Side-chain replacements in a minibinder against YbeY

The target was YbeY, an endoribonuclease from an Acidobacteriota bacterium. Its site spanned helices, strands and loops, mixing aromatic and charged side chains.

Target sequence: MTRTVDLLWDVEEEQPEHLLSTVFLEALESELNLVDWEVAVRVVSDEEMRRINKSFRSIDRITDVLSFPAALYNSAVCERRHLGDLLICWAQTLRQADKIGQAAAVEFRFLFLHGLLHLLGYDHENDRGEMMKVQAEIKKKLKRFFM

Starting sequence of the 94-residue minibinder: MSEVKKKLIELLEEYYKTENKEEVVKKVEEYKKEIGKELPILSHLSAKILLAMLGKAYKDAPIGPEVAVDILEELNKGGNEKISEALKKLVKSS

Computed backbone of the complex, before any changes:
């Protein structure tokens, strides 16, 4: 079973330990039946996220996570194990965590899960709650990483 | 045409020809700082996604690599609507 999660910390704040631990990723891939997969994660600032969100979605606003699924580009020459890229805004993660009384690492793992489901083709805006149901089931089964 | 755009075309063409795709991915990653100087929004993406976007543009509009680079410029400037308009001019609807 081969997995690569490249995390690029591209903000001024110090990267916390254990955001995406091997134990967490192993548990997650088991629940999602993932084999031989890769994701690139880049952690960005408010300003960078706002610019990227404006460029790709025409929304001049900060958001918490953007997903770039490789499947949308349908490239036969792209390495098929690469599911896509996730961009996660660290400052927004901190604000959301504080608002609900969660540790920042817990919120970060939730945003990663949410983004990963999008990379796998889930789309909560156009389904009948399937993405949210899968997400809730994973959070329940893996609650030690989401509490 | 700028040096960044010329280099991206060379790398895309190499990507299609080579059996060693990872070598080209590595070259794109190494070139990311230069890409960022001209196309800052696109430099946030991994080399694999950047090559996939280029490859889709190149495939969907087989007029030439210049068109693929023009599509990347539109992505960098912003707005999916601009990307859709550019693609409609260069490919038949499926």
């Amino acid at each position: 079973m081969t997995r690569t999660v490249d995390l690029l910390w591209d903000v001024e704040e110090e990267q916390p330990e254990h955001l995406l631990s091997t134990v967490f990723l192993e548990a997650l891939e088991s629940e999602l039946n993932l084999v031989d997969w890769e994701v690139a994660v880049r952690v960005v600032s408010d300003e960078e996220m706002r610019r990227i969100n404006k460029s790709f979605r025409s929304i001049d606003r900060i958001t918490d996570v953007l997903s770039f699924p490789a499947a949308l580009y349908n490239s036969a020459v792209c390495e098929r194990r690469h599911l896509g890229d996730l961009l996660i805004c660290w400052a927004q993660t901190l604000r959301q965590a504080d608002k609900i009384g969660q540790a920042a690492a817990v919120e970060f793992r939730f945003l990663f899960l949410h983004g990963l489901l999008h990379l796998l083709g889930y789309d909560h805006e156009n389904d009948r709650g399937e993405m949210m149901k899968v997400q809730a089931e994973i959070k329940k089964k893996l609650k030690r990483f989401f509490m | 045409m700028s040096e960044v755009k010329k280099k991206l075309i060379e790398l895309l063409e190499e990507y299609y020809k080579t059996e060693n795709k990872e070598e080209v991915v590595k070259k794109v990653e190494e070139y990311k700082k230069e890409i960022g100087k001209e196309l800052p929004i696109l430099s946030h993406l991994s080399a694999k996604i950047l090559l996939a976007m280029l490859g889709k543009a190149y495939k969907d509009a087989p007029i030439g690599p210049e068109v693929a680079v023009d599509i990347l410029e539109e992505l960098n400037k912003g707005g999916n609507e601009k990307i859709s308009e550019a693609l409609k001019k260069l490919v038949k609807s499926s």

All structures and binding outcomes here came from modelling, and none was measured. Each mutant was compared with the parent sequence, the best design at that point. Replaced residues belong to the binder, and the partners they touched to the target.

In p.Tyr15Val + p.Glu22Leu + p.Gly79His, Tyr15 had packed against Val77 and hydrogen-bonded to its backbone, Glu22 had lain near the like-charged Glu79, and Gly79 had grazed Lys54. With these replacements included, the binder was predicted to underperform the parent sequence greatly. Leu22 packed on Glu79 and His79 brushed Ser55, but Val15 made no lasting contact. Losing the tyrosine's hold may have outweighed any relief of charge repulsion.

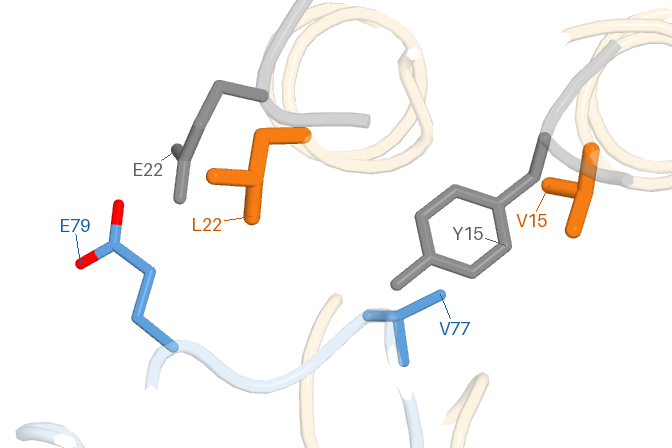
p.Tyr15Val + p.Glu22Leu near target Val77 and Glu79, with old side chains gray, new ones orange and target residues blue. Only one of the repeated predictions is pictured each time, with dashes for its possible hydrogen bonds; the text follows the consensus of the predictions, so the two can differ.

For p.Lys21Leu + p.Ser46Tyr, the original lysine had no stable partner, while Ser46 hydrogen-bonded to Asp85 through both backbone and side chain. The predicted consequence for complex formation was a large loss. No reliable binding arrangement emerged, perhaps because tyrosine was too bulky for the serine's place.

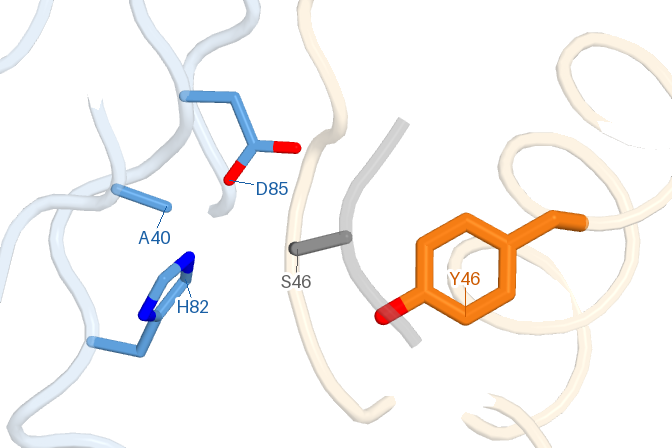
p.Ser46Tyr overlaid on the earlier complex, beside target Ala40, His82 and Asp85.

Before p.Lys7Arg + p.Lys48Pro + p.Ile49Thr, Lys7 had no regular partner. Lys48 touched His82 and formed salt bridges with Glu38 and Glu79, close to the like-charged Arg81, and Ile49 packed against Ala70, Tyr73, His82, Gly84 and Asp85. Swapping in all three gave a stronger predicted binder, which became the parent sequence. Arg7 stayed free, Pro48 kept the His82 contact, and Thr49 hydrogen-bonded to His82 and Asp85. A hydroxyl plausibly suited these polar partners, and proline often fits near a helix's start, but neither was tested alone.

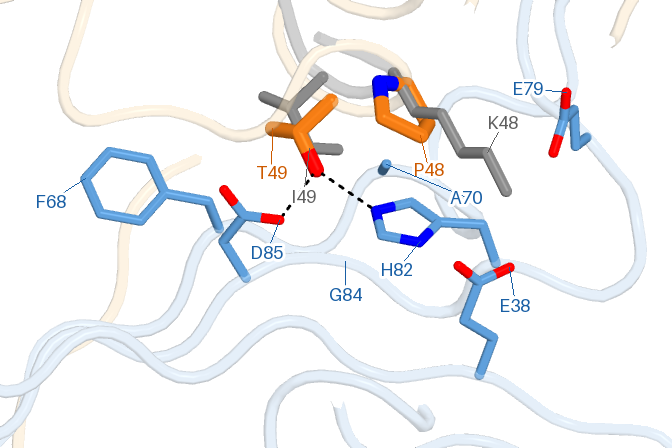
p.Ile49Thr + p.Lys48Pro among target residues including Glu38, His82 and Asp85.

The mutant p.Ile41Val + p.Lys56Phe altered an isoleucine resting on the target's Arg51, Ser55 and Phe56, and a lysine then lacking a steady partner. So long as both were present, the binder was expected to underperform the parent sequence. The new phenylalanine packed on Tyr73, but Val41 retained only the target's Phe56, suggesting that it was too short.

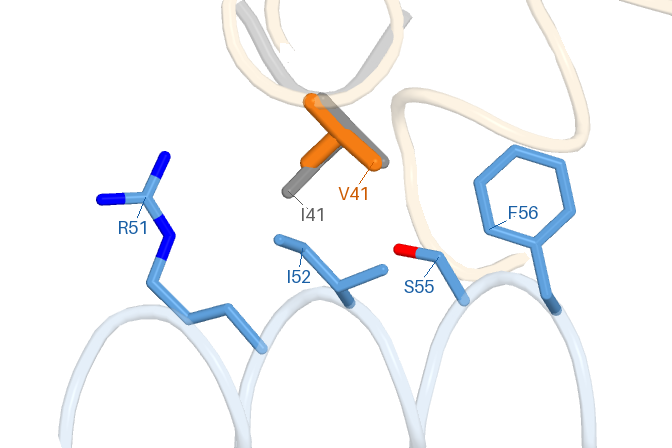
p.Ile41Val beside target Arg51, Ile52, Ser55 and Phe56.

With p.Ile41Glu + p.Leu51Asn, the same isoleucine was exchanged, along with a leucine that skimmed Val77. Modelled complex formation suffered a large loss. The binder found no convincing placement, possibly because polar groups disrupted hydrophobic packing at the interface or within its own fold.

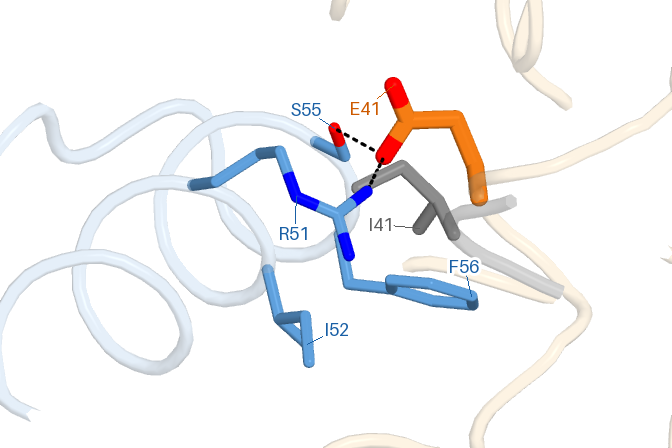
p.Ile41Glu against target Arg51, Ile52, Ser55 and Phe56.

In p.Pro48Glu + p.Leu90Thr, the outgoing proline had packed on His82 and the leucine on Tyr73. The exchange left a weaker predicted binder. Both new residues kept those partners and added hydrogen bonds to them, but Glu48 lay near Glu38, and this repulsion may have offset the additions.

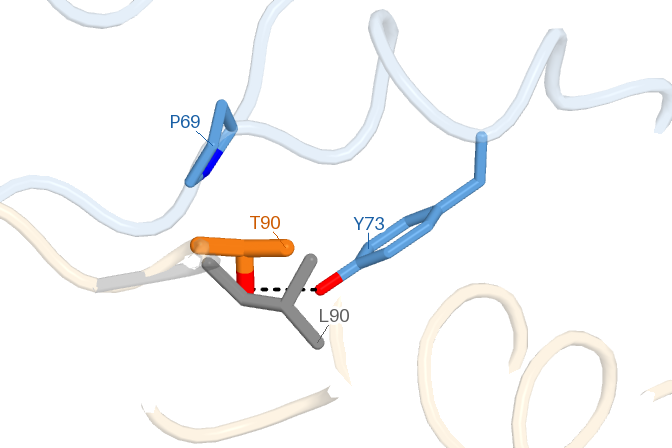
p.Leu90Thr beside target Pro69 and Tyr73.

Before p.Glu22Phe + p.Ala52Phe + p.Lys92Glu, Glu22 had no persistent contact and Ala52 rested on Ala70 and Tyr73. Lys92 paired with the Ser67 backbone, touched His118 and formed a salt bridge with Asp123. Carrying these replacements, the binder was computed to fall behind the parent sequence. Phe22 packed along Val77 to Glu79 and Phe52 additionally reached Pro69, but the binder's Met53 and Leu90 left Tyr73. Glu92 also turned attraction to Asp123 into repulsion, a likely cost.

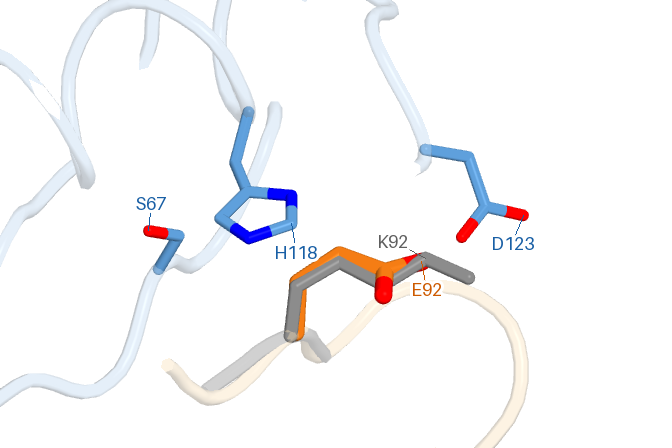
p.Lys92Glu with target Ser67, His118 and Asp123.

The pair p.Leu45Pro + p.Met53Phe replaced a leucine lying on Phe68 and a methionine touching the target's Phe56 and Tyr73. The predicted effect on complex formation was a large loss. No dependable complex was obtained; proline may have distorted the loop, or the rigid ring may have crowded its aromatic neighbours.

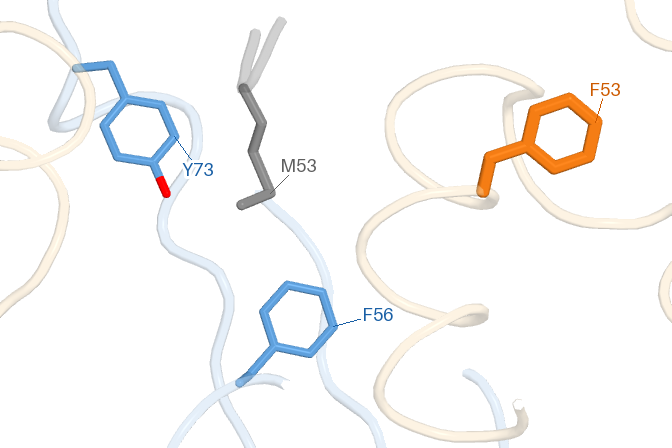
p.Met53Phe overlaid on the earlier complex, near target Phe56 and Tyr73.

In p.Met53Ile + p.Pro62Gly, that methionine was exchanged together with a proline that had no steady target contact. Swapping these in made a stronger predicted binder, and both were carried forward. Ile53 packed on Phe68, Gly62 remained free, and the binder's Tyr15 gained a hydrogen bond to Asn74. A compact hydrophobic side chain may have fitted better, although the glycine could have contributed indirectly.

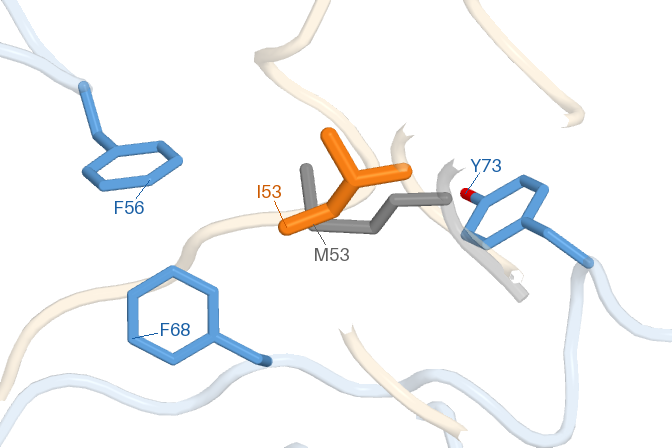
p.Met53Ile among target Phe56, Phe68 and Tyr73.

For p.Thr49His + p.Lys92Gln + p.Ser94Tyr, Thr49 had touched Phe68 and hydrogen-bonded to His82 and Asp85, Lys92 had engaged Ser67, His118 and Asp123, and Ser94 had hydrogen-bonded to Asp64 and His124. With all three included, the binder was expected to trail the parent sequence badly. Its position could not be modelled with confidence. Two bulky rings and the loss of a positive charge probably disturbed both polar patches.

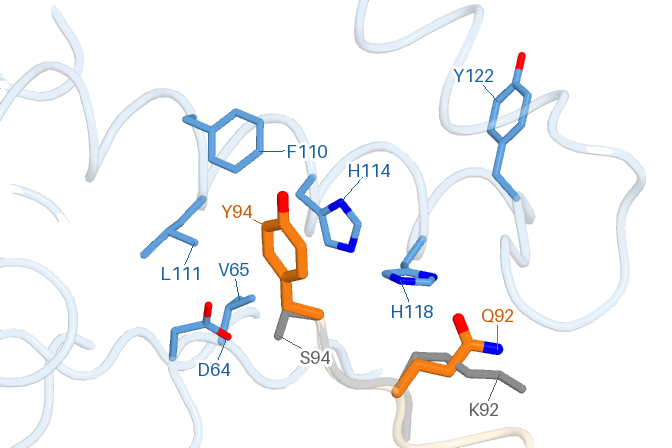
p.Ser94Tyr + p.Lys92Gln near target residues including Asp64, His114 and His118.

The replacement p.Lys56Phe was then made alone, at a lysine that by now packed on Tyr73. The predicted consequence for complex formation was a gain, and the mutant became the parent sequence. The phenylalanine kept that partner, probably with better aromatic packing, and the binder's Ser84 gained hydrogen bonds to the backbone of target Phe56 and Ser58. This pointed to Val41 as the earlier pair's liability, although the background had changed.

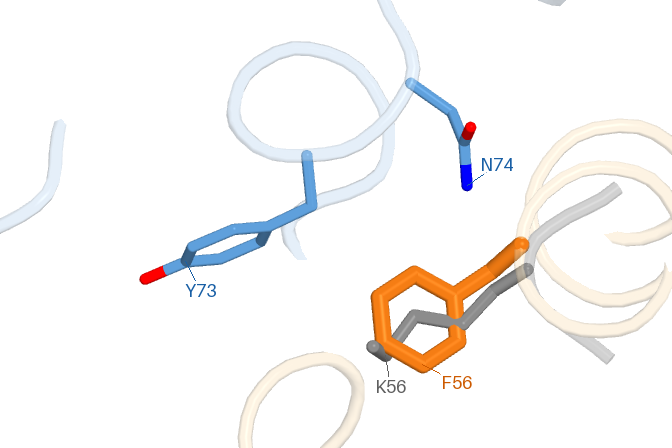
p.Lys56Phe beside target Tyr73 and Asn74.

In p.Gly78Ser, the original glycine lightly touched Lys54 and Ser55. Introducing serine left a much weaker predicted binder. Ser78 packed on Lys54, but the binder's Asn80 lost its hydrogen bond to Ser58, and its Ser84 lost contacts with target Phe56 and Arg57. The loop may have needed glycine's small size or backbone freedom.

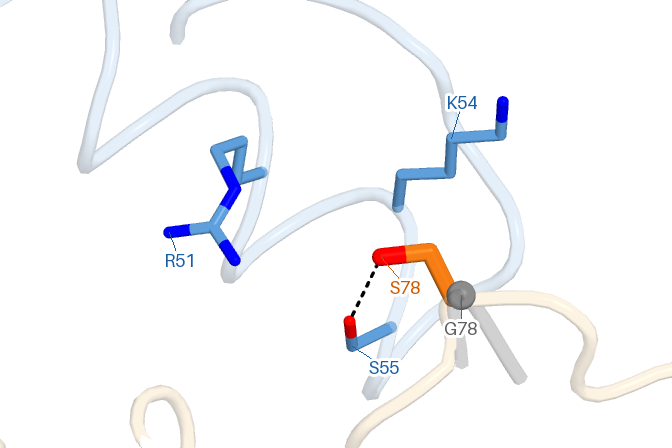
p.Gly78Ser next to target Arg51, Lys54 and Ser55.

Before p.Ile53Arg, the isoleucine made only glancing contact with the target's Phe56 and Phe68. With arginine in place, the binder was predicted to fall far short of the parent sequence. Arg53 packed on Phe68 and hydrogen-bonded to the Pro69 backbone, while the binder's Thr49, Asn80 and Ser84 each lost a contact. A long, charged side chain apparently suited this aromatic patch poorly.

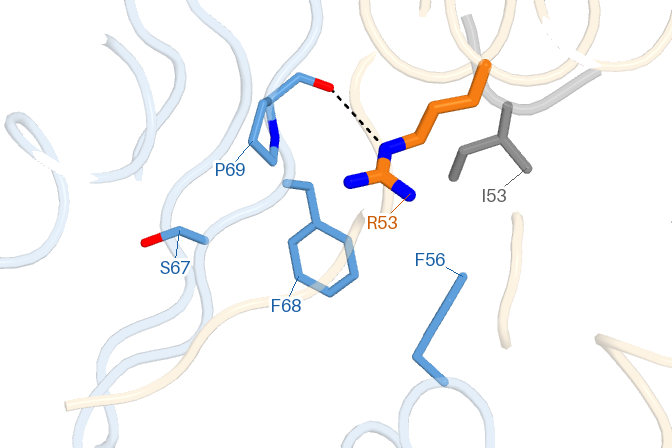
p.Ile53Arg among target Phe56, Ser67, Phe68 and Pro69.

In p.Ile41Leu + p.Leu75Phe, Ile41 had covered Arg51, Ile52 and Ser55, while Leu75 had packed on target Phe56 and made a backbone hydrogen bond to Ser55. The computed result for complex formation was a large loss. Phe75 kept both contacts, but Leu41 held only Arg51, and the binder's Asn80 and Ser84 again lost interactions. Either change of shape could have unseated this region.

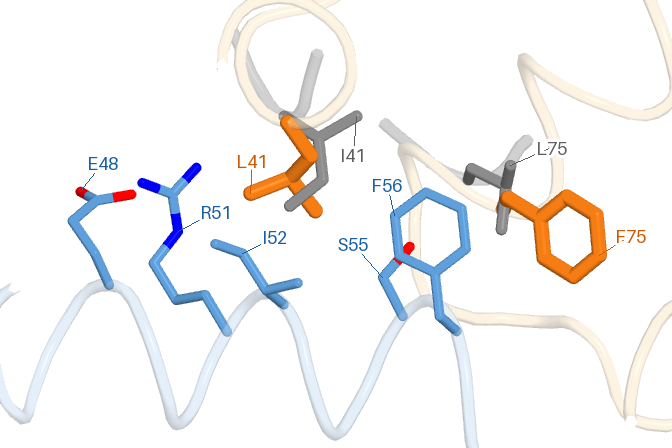
p.Ile41Leu + p.Leu75Phe along target Glu48, Arg51, Ile52, Ser55 and Phe56.

The mutant p.Ala52Pro replaced an alanine resting on Ala70. Swapping in proline gave a weaker predicted binder. Pro52 additionally reached Tyr73 and Asn74, but the binder's Lys89 left Tyr73 and its Ser84 lost two hydrogen bonds. Proline, unable to donate a backbone hydrogen bond, may have strained the helix.

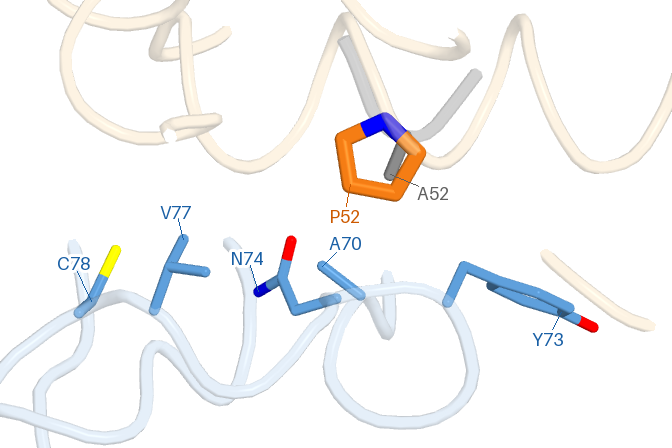
p.Ala52Pro near target Ala70, Tyr73 and Asn74.

In p.Ser94Ala, the terminal serine had hydrogen-bonded to Asp64 and, through its backbone, to Val65, His114 and His124. With alanine included, the binder was expected to track the parent sequence closely, and the serine was retained. Ala94 kept only the bonds to Val65 and His124, suggesting that the hydroxyl was dispensable.

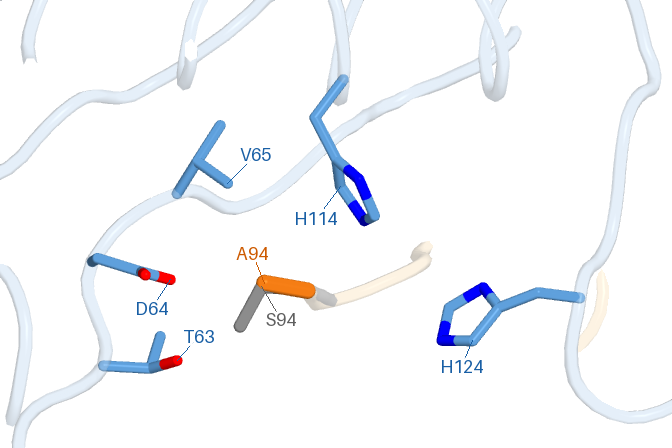
p.Ser94Ala beside target residues including Asp64, Val65 and His124.

The best design overall carried p.Lys7Arg + p.Lys48Pro + p.Ile49Thr + p.Met53Ile + p.Lys56Phe + p.Pro62Gly. It was predicted to bind far better than the starting design, through a confidently modelled interface.

Final sequence: MSEVKKRLIELLEEYYKTENKEEVVKKVEEYKKEIGKELPILSHLSAPTLLAILGFAYKDAGIGPEVAVDILEELNKGGNEKISEALKKLVKSS

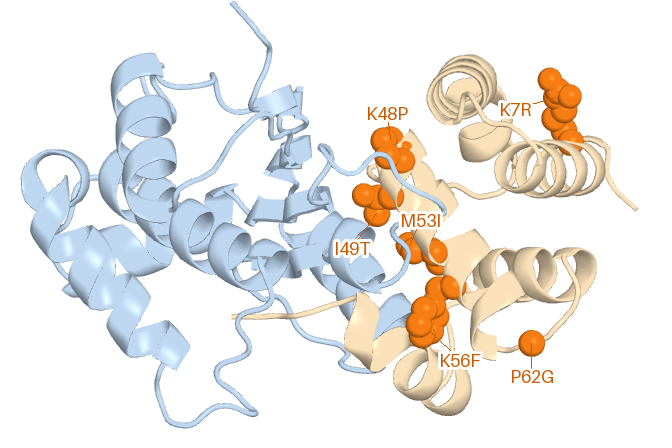
The final complex, with the target pale blue, the binder pale orange and side chains differing from the start as orange spheres.

The predictions favoured hydrophobic binder side chains on the target's aromatic patch: Leu45 and Ile53 near Phe68, Leu75 on target Phe56, and the binder's Phe56 and Leu90 on Tyr73. They also favoured keeping Ile41 against Arg51 to Ser55, and Tyr15 on Val77. His82 and Asp85 were best met by the small hydroxyl-bearing Ser46 and Thr49 beside Pro48, and Asp123 by the positive Lys92. Most of these preferences rested on combined replacements and were therefore tentative.

Single replacements argued more directly for phenylalanine at binder position 56, glycine at 78 and alanine over proline at 52, and against arginine at 53, while 94 accepted serine or alanine. The models also appeared to disfavour acidic residues facing Glu38 or Asp123, bulky rings at 46 or 49, and local contacts gained at the expense of the hydrogen bonds from the binder's Asn80 and Ser84.